Charge and side-chain fit in a minibinder against an NlpC/P60 domain-containing protein

A surface that mixes acidic and basic side chains poses an awkward chemical problem, since a charge that suits one patch may be repelled by the next. The site considered here, on an NlpC/P60 domain-containing protein, is such a surface. It consists mostly of loops, in which arginines and carboxylates lie among prolines, tyrosines and exposed backbone groups. The binder that must match it is a helical protein of 83 residues.

Target sequence: MPDTPDRSSPAVPLSLSALPPRFRDVPYVYARHPQTVADGDLSAGANCQLYAYAFLAHHGLRVPPLRSSELWADDTATVRVTEPAPLDLLLFDAGPRPGRDPGYAAHVGVYLGPDRVLHLCREVGRPAIWSYTEFAARPEYARLFGVKRCLSVTEHNRARS

Starting binder sequence: NPMFDSLPPSTQKRVLKRMRAARVAQASFDAREAGAADPLAAGIAAVPDGLTADQYEAAQGPAGVENIIQDVLDFVEEEEAQQ

A model of the two together, with the target as the first chain:
Amino acid sequence: MPDTPDRSSPAVPLSLSALPPRFRDVPYVYARHPQTVADGDLSAGANCQLYAYAFLAHHGLRVPPLRSSELWADDTATVRVTEPAPLDLLLFDAGPRPGRDPGYAAHVGVYLGPDRVLHLCREVGRPAIWSYTEFAARPEYARLFGVKRCLSVTEHNRARS
Amino acid sequence: NPMFDSLPPSTQKRVLKRMRAARVAQASFDAREAGAADPLAAGIAAVPDGLTADQYEAAQGPAGVENIIQDVLDFVEEEEAQQ
């Protein structure tokens, strides 16, 4: 698979049945996040961030084990973008919260393509591909406040040139 | 740190574990960027086993301590709501 994400890459799945088996039927477990689980091991379940980061790692994109506010603030391994592309991370919350860092407790999903976001949440309890409308229908996800792109080595070098 | 000192002992343990995990996670990533053969092992070795809240605060500031405490409190509350 390419080291640099290709937004038209056929490796990006279009449906749950097209996911590699290790990314199907993963139970939601909020204690299993990137700082407590090594190497994207999904075999005992995952929270939204562990699942998303493991999926990106499967495609050669290594996100540091950042919690959601740290992900939003990061400017070394990831960049903020305005238009999502396949394998970008989408950050959802309930709206601005005074006294909290931006991105605190945000929900993280993976953009697969127009109106298709792969994520693992407590409500469904298993991986799902939701439309933006499905997120907007839940108060805890009602605001898509940001998009983060994990840089490959090639993209990192290109951005510095 | 008075916010940390006021927490129940079980919560203090969770906070310390999360503080260490955050330091290990960053050290492991840094080791990978430096080309280490085993980035996680290098990251674990770079962080003291007995990291204290005061040591974390010295490195990350009072806001860093508050952020981790709040995250743990929200995690505990979430866990209780699932009972």

All structures, and all judgements of whether a mutation strengthens, weakens or maintains binding, come from computation rather than measurement. Each round compares one binder mutation with the reference, meaning the best design so far, which is initially the starting sequence.

Round 1. N67->T replaces an asparagine in binder helix 5 that only grazes target Y104. Predicted affinity falls sharply, and the variant cannot be placed on the target with confidence. Threonine branches close to the backbone and offers different hydrogen-bonding geometry, but the faint original contact does not explain so large a loss.

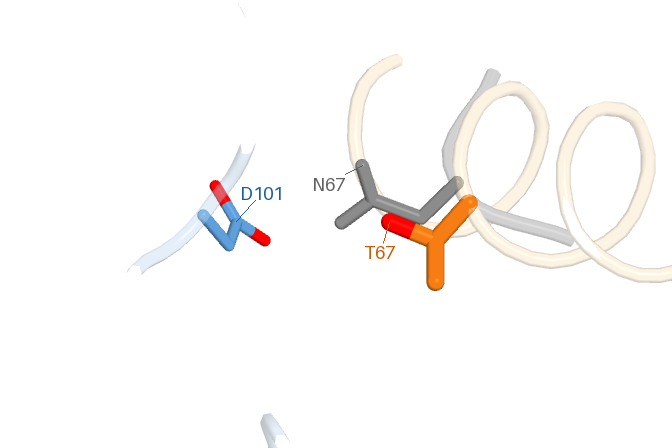
N67->T near target D101, with the old side chain in gray, the new one in orange and the target residue in blue. These views use one predicted model apiece and draw its polar contacts as dashes; the discussion ignores those that don't recur across predictions.

Round 2. D71->V, also in helix 5, exchanges an aspartate that forms a salt bridge with target R67 for a small hydrophobic residue. By the model, the variant is much less likely to bind, and no reliable pose emerges. Valine cannot pair with arginine, so loss of the bridge is the probable cause.

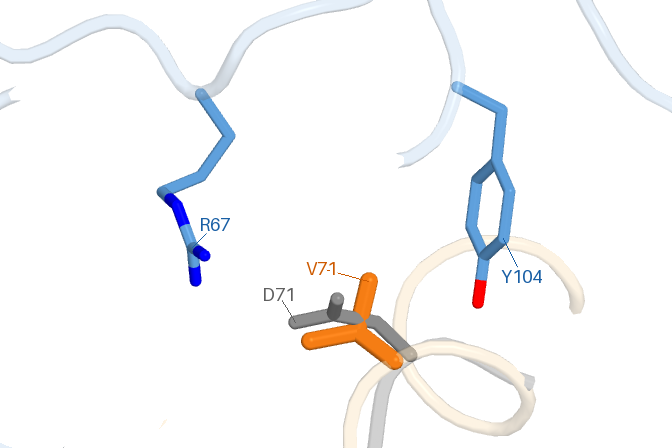
D71->V, shown with target R67 and Y104.

Round 3. A25->E alters a helix 2 alanine that rests against target Q35 and P65. Predicted binding is greatly reduced, with no dependable arrangement of the two chains. A space that suits a methyl group probably cannot hold a longer side chain whose charge also needs water or a partner.

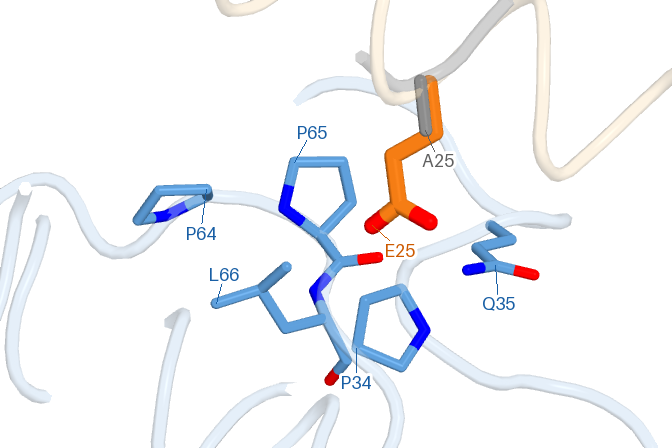
A25->E among target P34, Q35, P64, P65 and L66.

Round 4. D71->R reverses the charge of the binder residue paired with target R67. This variant is predicted to bind far more weakly, and its placement is uncertain. As with valine, the salt bridge is forfeited, and a bulky cation facing another arginine may add repulsion.

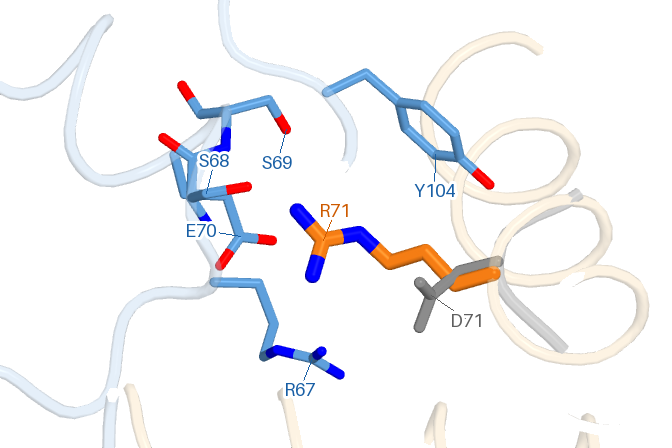
D71->R beside target R67, S68, S69, E70 and Y104.

Round 5. F29->Q puts a polar amide in place of a helix 2 aromatic ring that lies against target P64. Predicted affinity falls, and the model offers no trustworthy complex. Aromatic faces pack well on proline rings, and glutamine is presumably a poor substitute for that broad nonpolar surface.

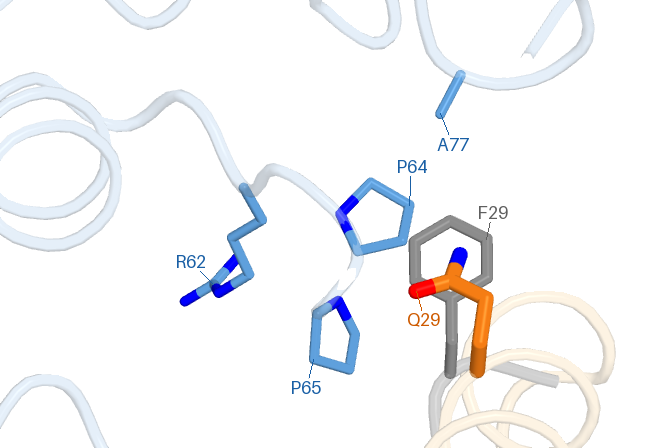
F29->Q with target R62, P64, P65 and A77.

Round 6. G64->R adds a long basic side chain to helix 5, where glycine has no consistent contact with the target. Predicted affinity rises sharply, and the variant becomes the reference. Binder R64 lies against target E70 and forms a salt bridge with it. That pairing probably accounts for the gain, although replacing a flexible glycine may also steady the helix.

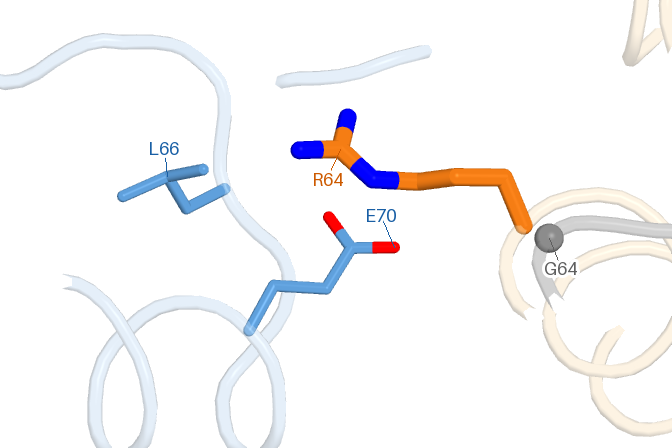
G64->R near target L66 and E70.

Round 7. Q26->K, made on the reference that now carries R64, changes a helix 2 glutamine that leans on target P65. Predicted binding is reduced. Lysine still touches the same proline, so the contacts leave the loss unexplained. One possibility is that extra positive charge is unwelcome near the target segment bearing R62 and R67.

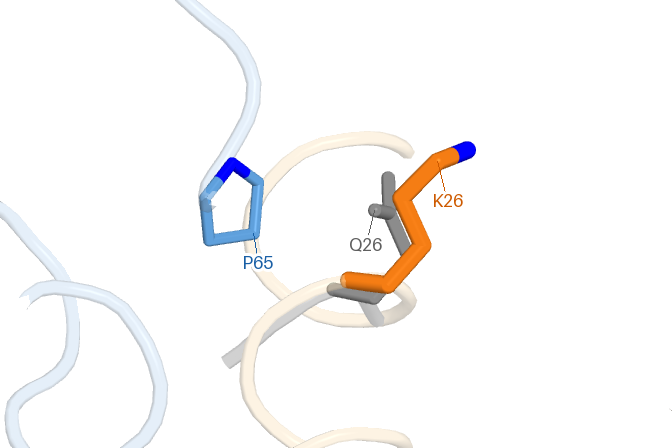
Q26->K beside target P65.

Round 8. R64->D substitutes a short acid for the binder arginine that packs and pairs with target E70. The variant is much less likely to bind, by the model. D64 sits close to E70, bringing two negative charges together. Attraction has apparently become repulsion, which supports the view that charge matters at this position.

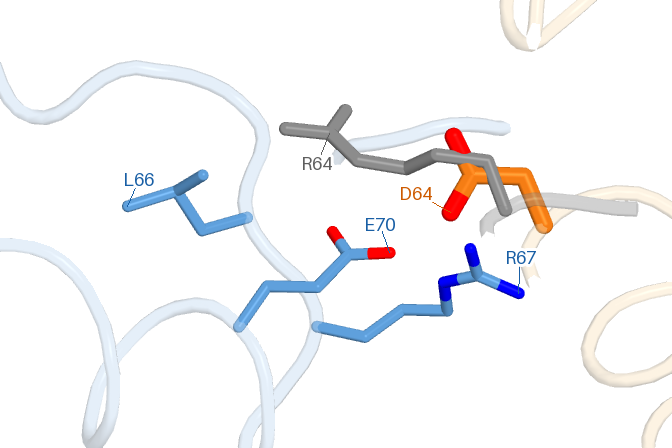
R64->D with target L66, R67 and E70.

Round 9. F29->E removes a binder ring that, in the current reference, spreads across target R62, V63, P64 and P65. Predicted affinity falls steeply, and the binding geometry is left unresolved. Glutamate could in principle pair with R62, but both polar replacements fare worse than phenylalanine, suggesting that this patch chiefly needs nonpolar cover.

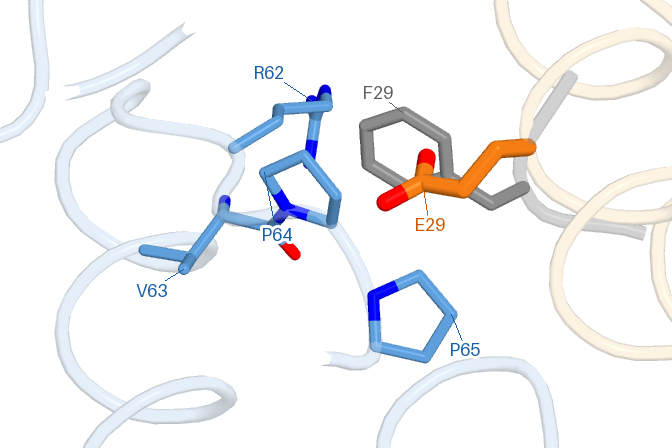
F29->E alongside target R62, V63, P64 and P65.

Round 10. E33->R reverses a charge in helix 2, where glutamate lies along target R62 and forms a salt bridge with it. The variant is predicted to bind much more weakly and has no convincing pose. The likely reason is that a complementary pair gives way to two neighboring arginines.

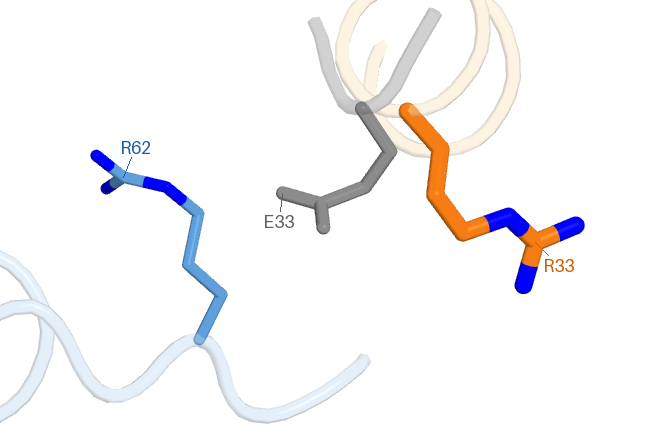
E33->R next to target R62.

Round 11. A21->S adds a hydroxyl to a helix 2 alanine that lightly brushes target Q35 and T36. Predicted binding is essentially unchanged, and the reference keeps alanine. Serine makes the same marginal contacts, so the added polarity seems neither to find a partner nor to incur a cost.

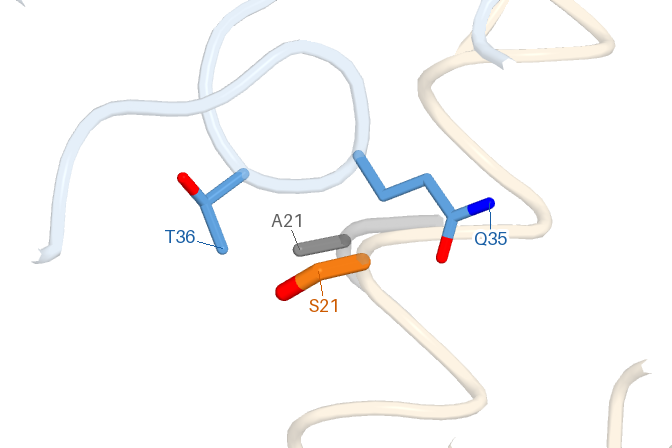
A21->S near target Q35 and T36.

Round 12. A25->L enlarges the binder alanine seated against target Q35 and P65 while keeping it nonpolar. Predicted binding is severely reduced, and the model cannot settle on a placement. Since leucine and glutamate both do badly despite their different chemistry, lack of room is the simplest inference.

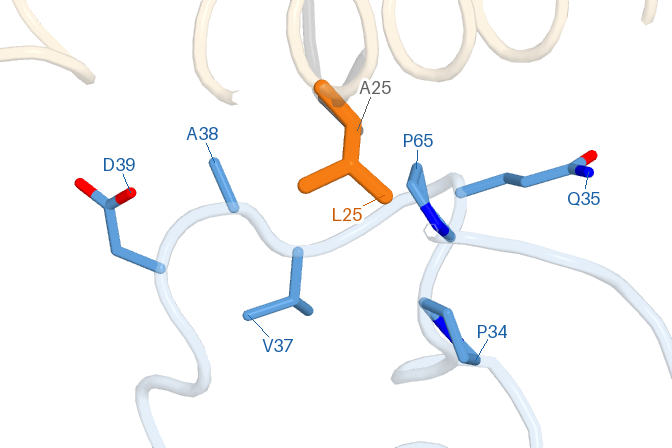
A25->L among target P34, Q35, V37, A38, D39 and P65.

Round 13. D71->G strips away the binder side chain that bridges to target R67. By the model, binding is far less likely, and no pose is well supported. Glycine may loosen helix 5, but the feature it shares with valine and arginine is the missing carboxylate, which is probably what this position requires.

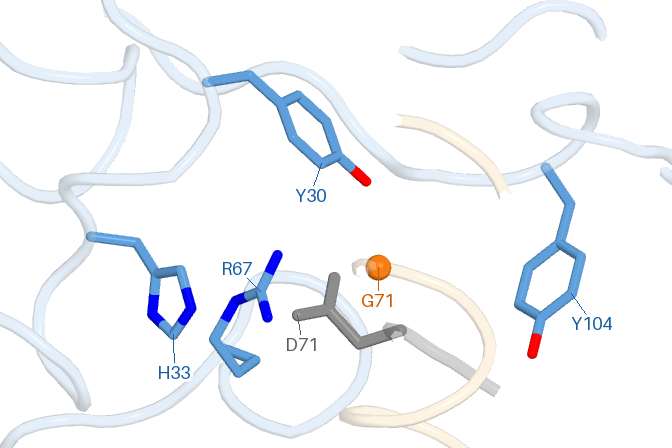
D71->G with target Y30, H33, R67 and Y104.

Round 14. P39->K replaces a proline in binder helix 3 that makes only glancing contact with target D39. Predicted affinity falls markedly. The lysine finds no lasting partner on the target, and elsewhere the salt bridge between binder R64 and target E70 disappears. The proline may help to set the arrangement of the binder's helices, though the local contacts cannot establish this.

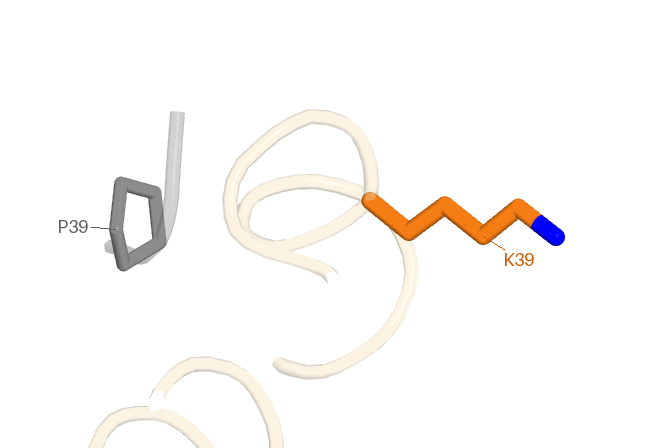
P39->K, with no target residue near enough to be drawn.

Round 15. A22->Y places a large aromatic residue in helix 2, where alanine nestles against target Q35 and shares a backbone-to-backbone hydrogen bond with it. The variant is predicted to bind far more weakly. Tyrosine retains both interactions, but the binder shifts, its S28 losing a hydrogen bond to target D39 and its Q70 losing contact with target Y104. The ring seems to be accommodated at the expense of fit elsewhere.

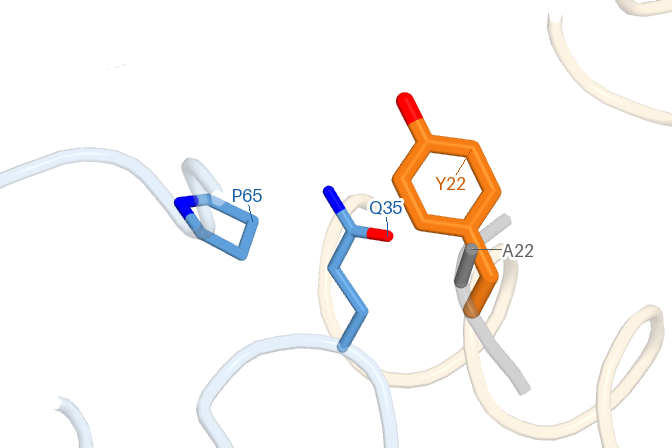
A22->Y with target Q35 and P65.

Round 16. E66->K reverses the charge of a helix 5 glutamate that has no persistent contact with the target. Predicted binding is improved, and the variant, carrying both R64 and K66, becomes the reference. K66 forms a salt bridge with target D101. Binder R18, Q70 and D71 gain hydrogen bonds to target H33, the G99 backbone and Y30, respectively, while binder S28 loses its bond to target D39. The new charge pair plausibly helps to seat helix 5 against the loop that carries D101.

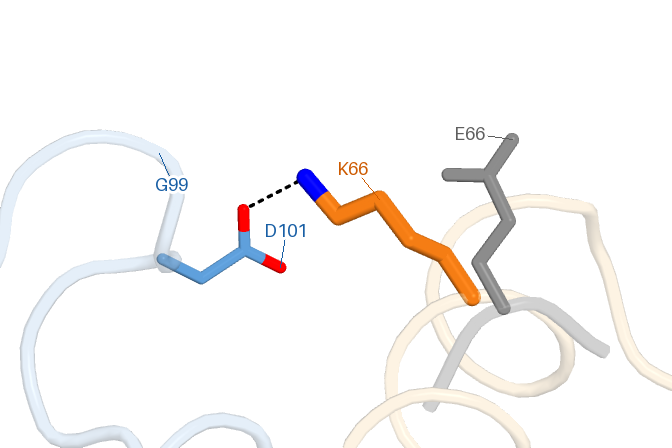
E66->K near target G99 and D101.

Round 17. A21->L introduces a larger hydrophobic residue where the binder's alanine just reaches target Q35 and T36. Predicted affinity stays about level, and the mutation is not carried forward. Leucine rests on T36 without evident benefit. Taken with the serine result, this suggests an edge position with room to spare.

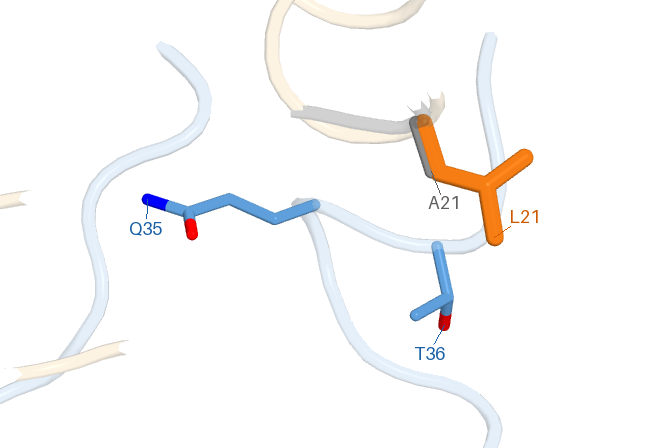
A21->L beside target Q35 and T36.

Round 18. Q70->H changes a helix 5 glutamine that hydrogen-bonds to the backbone of target G99, lies against target R100 and Y104, and bonds to Y104 through its own backbone. Predicted binding is about the same, so the reference retains glutamine. Histidine preserves the packing and the bond to Y104, and hydrogen-bonds to R100 in place of G99. Binder D74 loses its salt bridge with R100, while binder R32 is no longer close to the like charge of target R62. These gains and losses may roughly cancel.

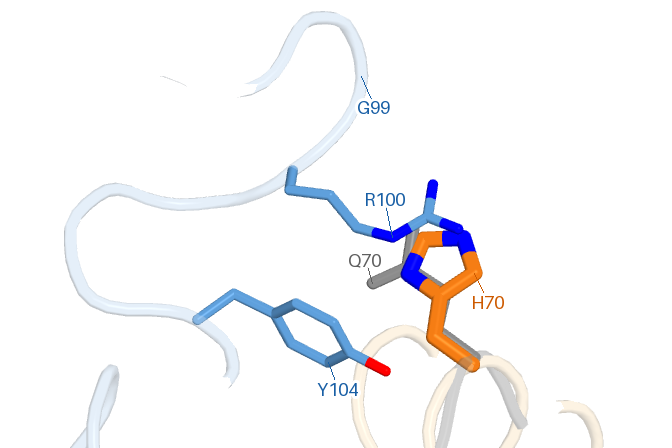
Q70->H with target G99, R100 and Y104.

The best design overall is the reference from round 16, which combines G64->R and E66->K. It is predicted to bind much more tightly than the starting sequence, and its interface is modelled with confidence.

Final binder sequence: NPMFDSLPPSTQKRVLKRMRAARVAQASFDAREAGAADPLAAGIAAVPDGLTADQYEAAQGPARVKNIIQDVLDFVEEEEAQQ

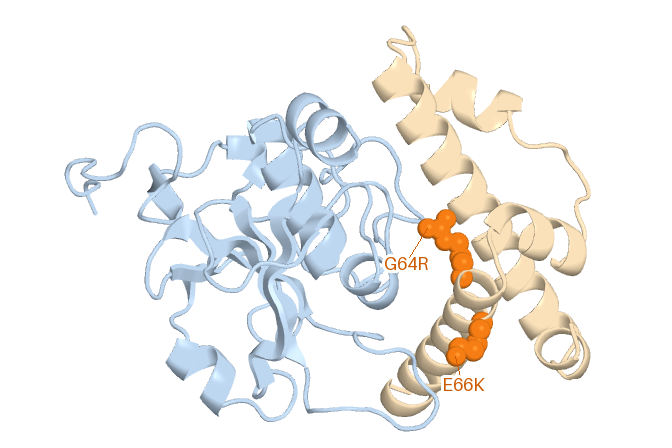
The final complex, with the target in pale blue, the binder in pale orange and the side chains introduced by G64->R and E66->K as orange spheres.

Against this target, the predictions favor a binder whose helices 2 and 5 match the surface charge by charge. Basic residues at binder positions 64 and 66 meet target E70 and D101, while acidic residues at 33 and 71 meet target R62 and R67. Placement appears to matter more than net charge, since exchanging an acid for a base improves predicted binding at 66 and greatly reduces it at 33 and 71.

On helix 2, the predictions favor an aromatic residue at 29 to cover the target from R62 to P65, alanines at 22 and 25 where the binder closely approaches target Q35, and glutamine over lysine at 26. They also prefer proline to lysine at binder position 39, and asparagine to threonine at 67, where the final design hydrogen-bonds to target S69 and D101. Binder D74, F75 and E78 extend the modelled interface to target R100, Y30 and R122, respectively, but their importance is untested. Positions 21 and 70 tolerate the substitutions tried. The changes to avoid, by the model, are facing a target charge with its like, removing the carboxylate at 71, making 29 polar, and adding bulk at 22 or 25.